# Reading the interface between a minibinder and RimM

The surface this binder covers is mostly β-strand, with aromatic and aliphatic side chains lying among serines, asparagines and aspartates. It belongs to the 16S rRNA processing protein RimM from Streptococcus, and the 79-residue minibinder meets it mainly with two helices. All structures and binding effects here are computed estimates, untested by experiment.

Target sequence: MSYGDIKKELKQLCENGWDASFSYAGQNCAIFPNTSTDFLVSIGDNDYHARSYDELINLDISGKTLVEVISKSTDIQYY

Starting binder: NSLLRFFNRRRDQLATYEDEEEKFSRLTGLAAMIRDIIGKEDPEAAERFARKVEARRPETPEELLDAIEEALLEYLASQ

Each candidate makes one or two swaps in the parent sequence, meaning the best binder so far.

## Around target Asn28

The first candidate, F6T, replaces a helix 1 phenylalanine that rests against target Asn28, Cys29, Ala30 and Phe32. With this swap, the predicted association seems to hold, and the parent sequence stays. Thr6 touches only Phe32, so the ring's wider contact appears dispensable.

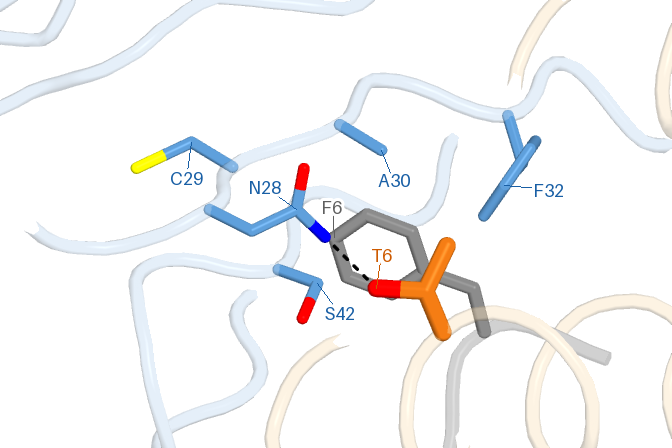
F6T beside target Asn28, Ala30 and Phe32, with the old side chain gray, the new one orange and target residues blue. Only one of the repeated predictions is pictured each time, with dashes for its possible hydrogen bonds; the description keeps to bonds found in a majority of the models.

I37H changes a helix 2 isoleucine that just grazes target Asn28. Bearing it, the binder is predicted to bind less strongly, and the swap is dropped. His37 meets target Ser21 and hydrogen-bonds to Asn28, but that may not repay the cost of stripping water from a polar group.

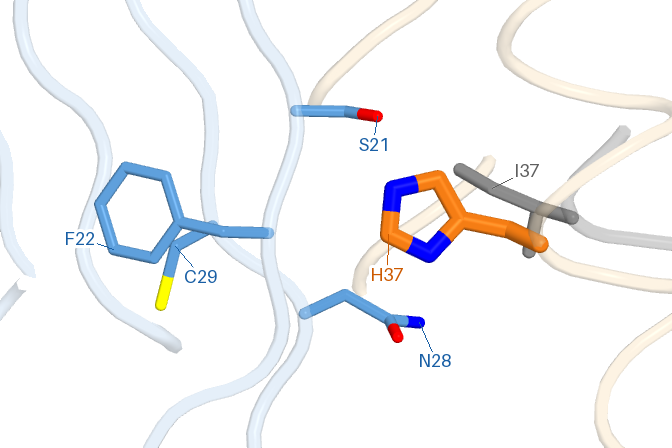
I37H near target Ser21 and Asn28.

## Around target Phe32 and Pro33

R26M and L30A come together on helix 2, where Arg26 hydrogen-bonds to the backbone of target Pro33 and Leu30 leans on target Phe32. For this variant, predicted affinity falls sharply, and neither swap is kept. Neither new residue keeps a steady contact, and binder Arg10 loses its hold on Phe32 and Pro33. The patch may loosen as a whole, though the blame cannot be divided.

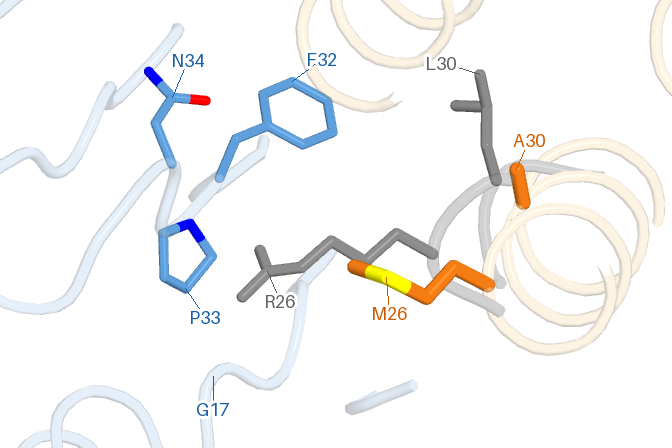
R26M and L30A with target Gly17, Phe32, Pro33 and Asn34.

R10Q alters that helix 1 arginine, which forms a salt bridge with target Asp19, lies against Phe32 and hydrogen-bonds to the Pro33 backbone. With R10Q, the modeled association deteriorates greatly, so Arg10 stays. Gln10 retains Phe32 and bonds to target Ser42, but the binder shifts. A shorter, neutral side chain probably cannot tie Asp19 and Pro33 together.

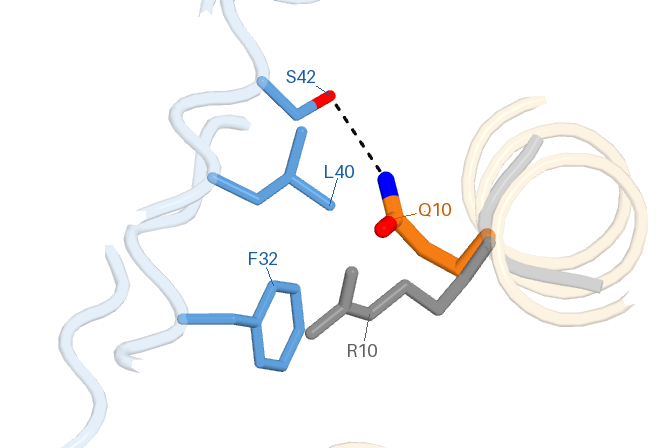
R10Q with target Phe32, Leu40 and Ser42, the old binder laid onto the new pose.

## The flanks of the two helices

The next candidate pairs R9M with D36Y. Binder Arg9 touches target Leu40 and forms a salt bridge with Asp47, while binder Asp36 hydrogen-bonds to target Tyr79. Bearing both swaps, the binder is predicted to bind more strongly and becomes the parent sequence. Met9 lies against target Leu40 and Ser42. Tyr36 spreads across target Asp75, Gln77 and Tyr79, hydrogen-bonding to the first two. Either nonpolar contact at position 9 or broader coverage at 36 could explain the gain.

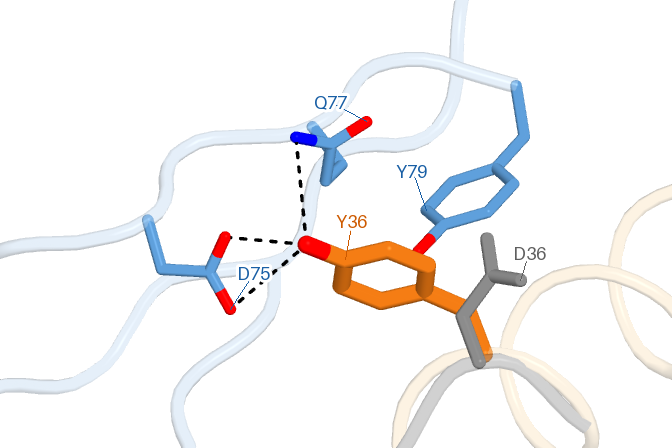
D36Y with target Asp75, Gln77 and Tyr79.

I37K replaces the isoleucine that now brushes target Ser21 and Asn28. For this variant, predicted affinity falls steeply, and Ile37 stays. Lys37 hydrogen-bonds to Asn28, as histidine did, suggesting again that this bond is a poor trade for a nonpolar side chain.

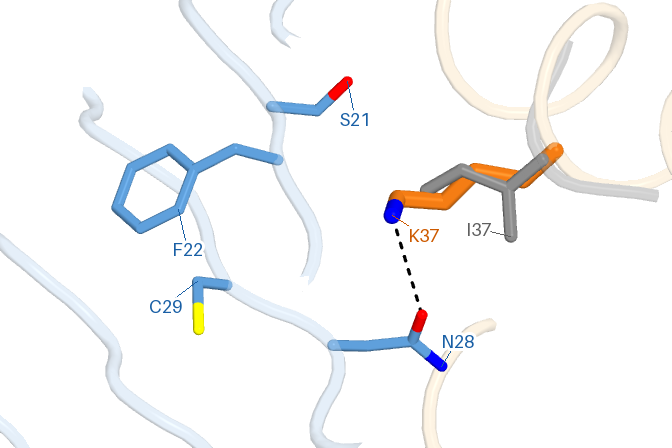
I37K near target Ser21 and Asn28.

S2T and F6L change binder Ser2, which hydrogen-bonds to target Asn28, and the ring that spans target Asn28, Cys29, Ala30 and Phe32. With both, the computed association seems to hold, and the parent sequence is retained. Thr2 has no lasting partner and Leu6 touches only Ala30, so the lost contacts probably contribute little.

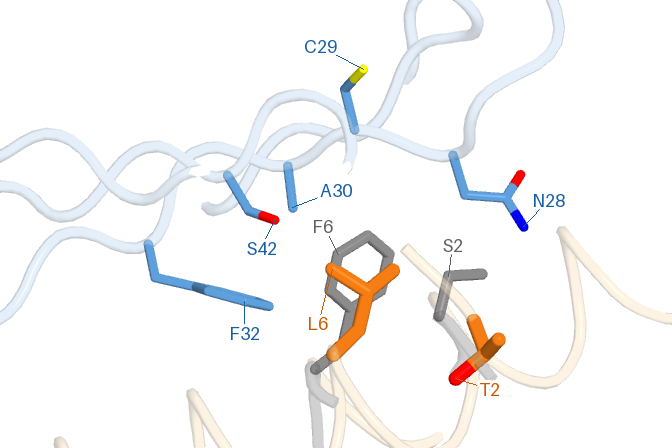
S2T and F6L with target Asn28, Cys29, Ala30 and Phe32.

R10E and Y36K replace the arginine paired with target Asp19 and the tyrosine covering target Asp75, Gln77 and Tyr79. Bearing these, the binder is expected to bind far less strongly, and both are discarded. It cannot be placed reliably, so its new contacts are unknown. Repulsion between Glu10 and Asp19 is plausible, but the pair does not isolate it.

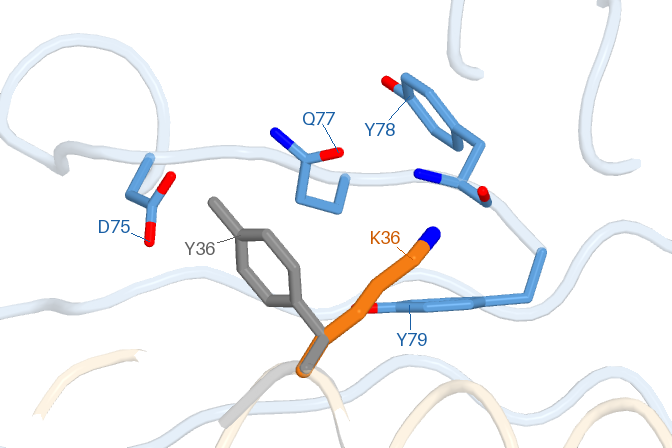
Y36K with target Asp75, Gln77 and Tyr79, the variant laid onto the earlier pose.

## Around target Asn34 and Leu40

Y17K and L30I alter a binder loop tyrosine, hydrogen-bonded to the side chain and backbone of target Asn34, and the leucine against target Phe32. For this variant, predicted affinity falls far below that of the parent sequence, which stays. No trustworthy pose emerges. The added charge could be responsible, as could isoleucine's β-branched shape within a helix.

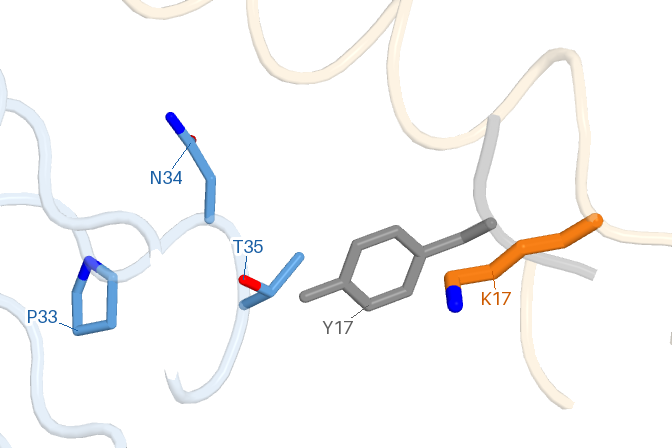
Y17K beside target Pro33, Asn34 and Thr35.

M9E changes the methionine resting on target Leu40 and Ser42. With M9E, the predicted association deteriorates severely, and Met9 stays. The binder's placement is uncertain, but a carboxylate would probably be unwelcome between the target's nonpolar Leu40 and acidic Asp47.

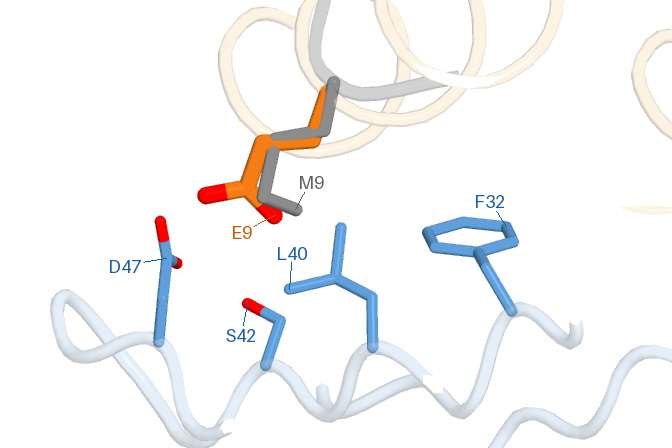
M9E with target Leu40, Ser42 and Asp47, the variant laid onto the earlier pose.

Q13L replaces a helix 1 glutamine that hydrogen-bonds to the backbone of target Phe32 and touches Asn34. Bearing Q13L, the binder is predicted to bind more strongly, and the swap joins the parent sequence. Leu13 nestles against target Phe32, Asn34 and Leu40, and binder Met9 now reaches Phe32 too. A continuous nonpolar patch seems to outweigh the lost hydrogen bond.

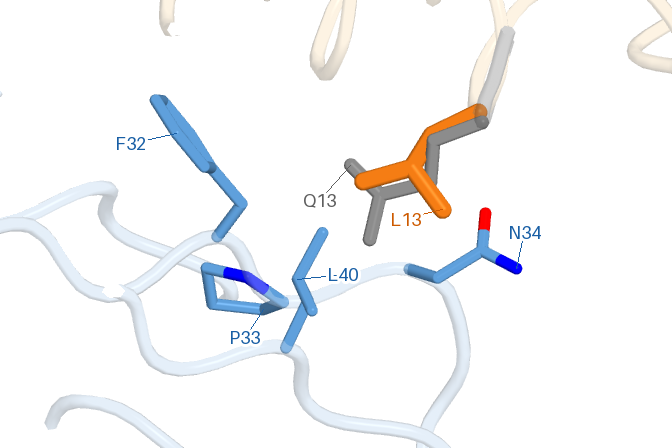
Q13L with target Phe32, Asn34 and Leu40.

Y17L and R26M change the tyrosine bonded to target Asn34 and the arginine now bonded to the backbones of target Gly17 and Pro33. For this variant, predicted affinity rises, and both swaps are carried forward. Neither new side chain touches the target consistently. Binder Arg10 gains a hydrogen bond to Asn34, while binder Leu13 loses contact with target Phe32 and Leu40, so the contacts do not readily explain the gain. R26M's presence here casts suspicion on L30A in the earlier pair, without proving it.

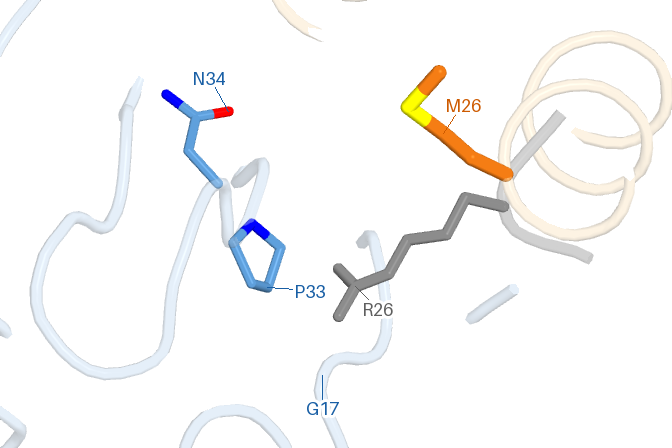
R26M near target Gly17, Pro33 and Asn34.

## From target Asp19 to Tyr79

R10V and M33F replace the arginine linking target Asp19, Phe32, Pro33 and Asn34, and a helix 2 methionine seated among target Ser21, Ala30, Phe32 and Tyr79. With both, the modeled association deteriorates greatly, and neither is kept. There is no dependable pose to inspect. Losing arginine may suffice, as R10Q suggests, though a rigid ring might also fit poorly where methionine can bend.

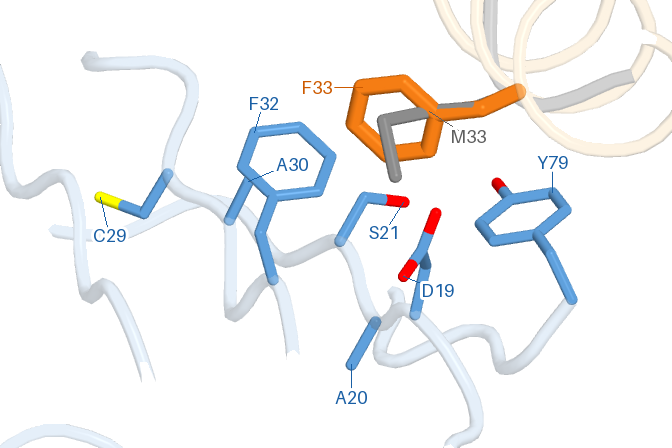
M33F with target Ser21, Ala30, Phe32 and Tyr79, the variant laid onto the earlier pose.

Y36D restores the starting aspartate in place of the tyrosine lying across target Asp75, Gln77 and Tyr79. Bearing it, the binder is predicted to bind about as strongly, and the parent sequence stands. Asp36 again touches and hydrogen-bonds to Tyr79. This points toward R9M as the source of the earlier joint gain, although the surrounding sequence has since changed.

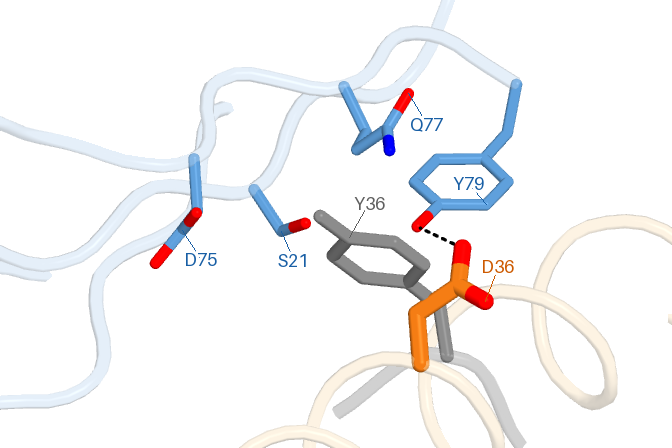
Y36D with target Ser21, Asp75, Gln77 and Tyr79.

Y36Q replaces the same tyrosine, with the same target neighbors. For this variant, predicted affinity stays roughly level, and Tyr36 remains. Gln36 touches only target Gln77, so broad coverage here appears optional.

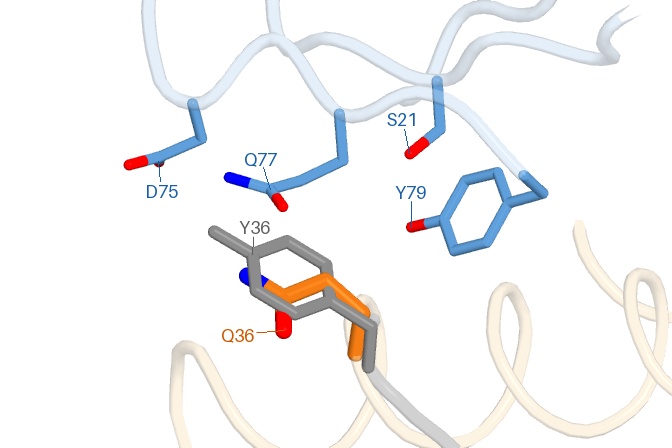
Y36Q with target Ser21, Asp75, Gln77 and Tyr79.

## Around target Ser42 and Asp47

R5Y changes a helix 1 arginine that forms a salt bridge with target Asp47, touches Asp45, and hydrogen-bonds to Ser42 and the Gly44 backbone. With R5Y, the predicted association deteriorates sharply, so Arg5 stays. Tyr5 finds no stable partner, the pose shifts, and binder Ser2, Met9 and Arg10 all lose contacts. Arginine's charge and hydrogen bonds likely help position the helix on this acidic patch.

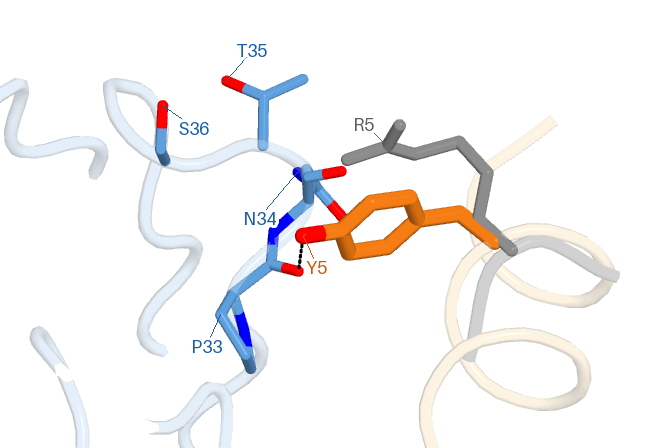
R5Y with target Pro33, Asn34, Thr35 and Ser36, the old binder laid onto the new pose.

M9V and Y36T replace the methionine against target Phe32, Leu40 and Ser42 and the tyrosine over target Asp75, Gln77 and Tyr79. Bearing both, the binder is expected to bind with much the same strength, leaving the parent sequence in place. Val9 keeps Phe32 and Leu40, and Thr36 hydrogen-bonds to Tyr79. A smaller nonpolar residue apparently serves at position 9.

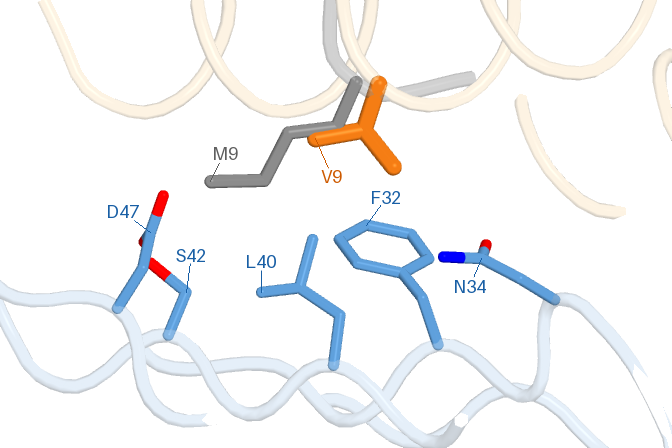
M9V with target Phe32, Leu40 and Ser42.

## The interface as a whole

The best design carries R9M, Q13L, Y17L, R26M and D36Y. It is predicted to bind far better than the starting binder, and its interface is modeled with confidence.

Final binder: NSLLRFFNMRRDLLATLEDEEEKFSMLTGLAAMIRYIIGKEDPEAAERFARKVEARRPETPEELLDAIEEALLEYLASQ

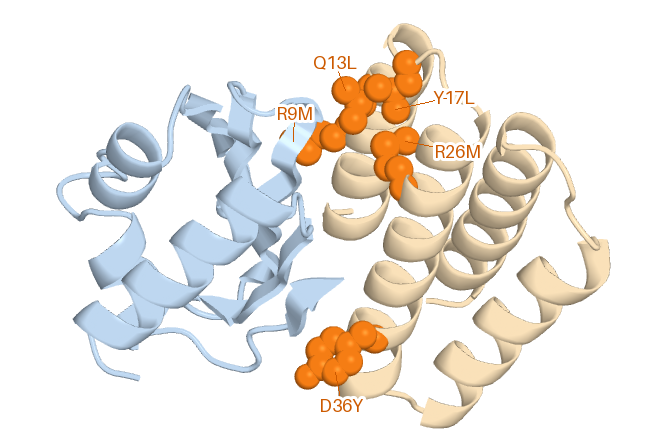
The final complex, with the target pale blue, the binder pale orange and side chains that differ from the start as orange spheres.

The predictions favor arginines at binder positions 5 and 10, each pairing with a target aspartate (Asp47 and Asp19, respectively) while hydrogen-bonding to the target backbone. Beside them, they favor nonpolar residues near target Phe32, Asn34 and Leu40: methionine or perhaps valine at 9, and leucine at 13. On helix 2, Leu30 and Met33 are prudent to keep against target Phe32, though neither is tested alone. Binder Leu17 and Met26 are favored as a pair for unclear reasons, while positions 2, 6 and 36 tolerate the alternatives tried.

The predictions disfavor replacing Arg5 or Arg10, putting an acid at position 9, or trading Ile37 for histidine or lysine, even though both of those residues add a hydrogen bond to the target.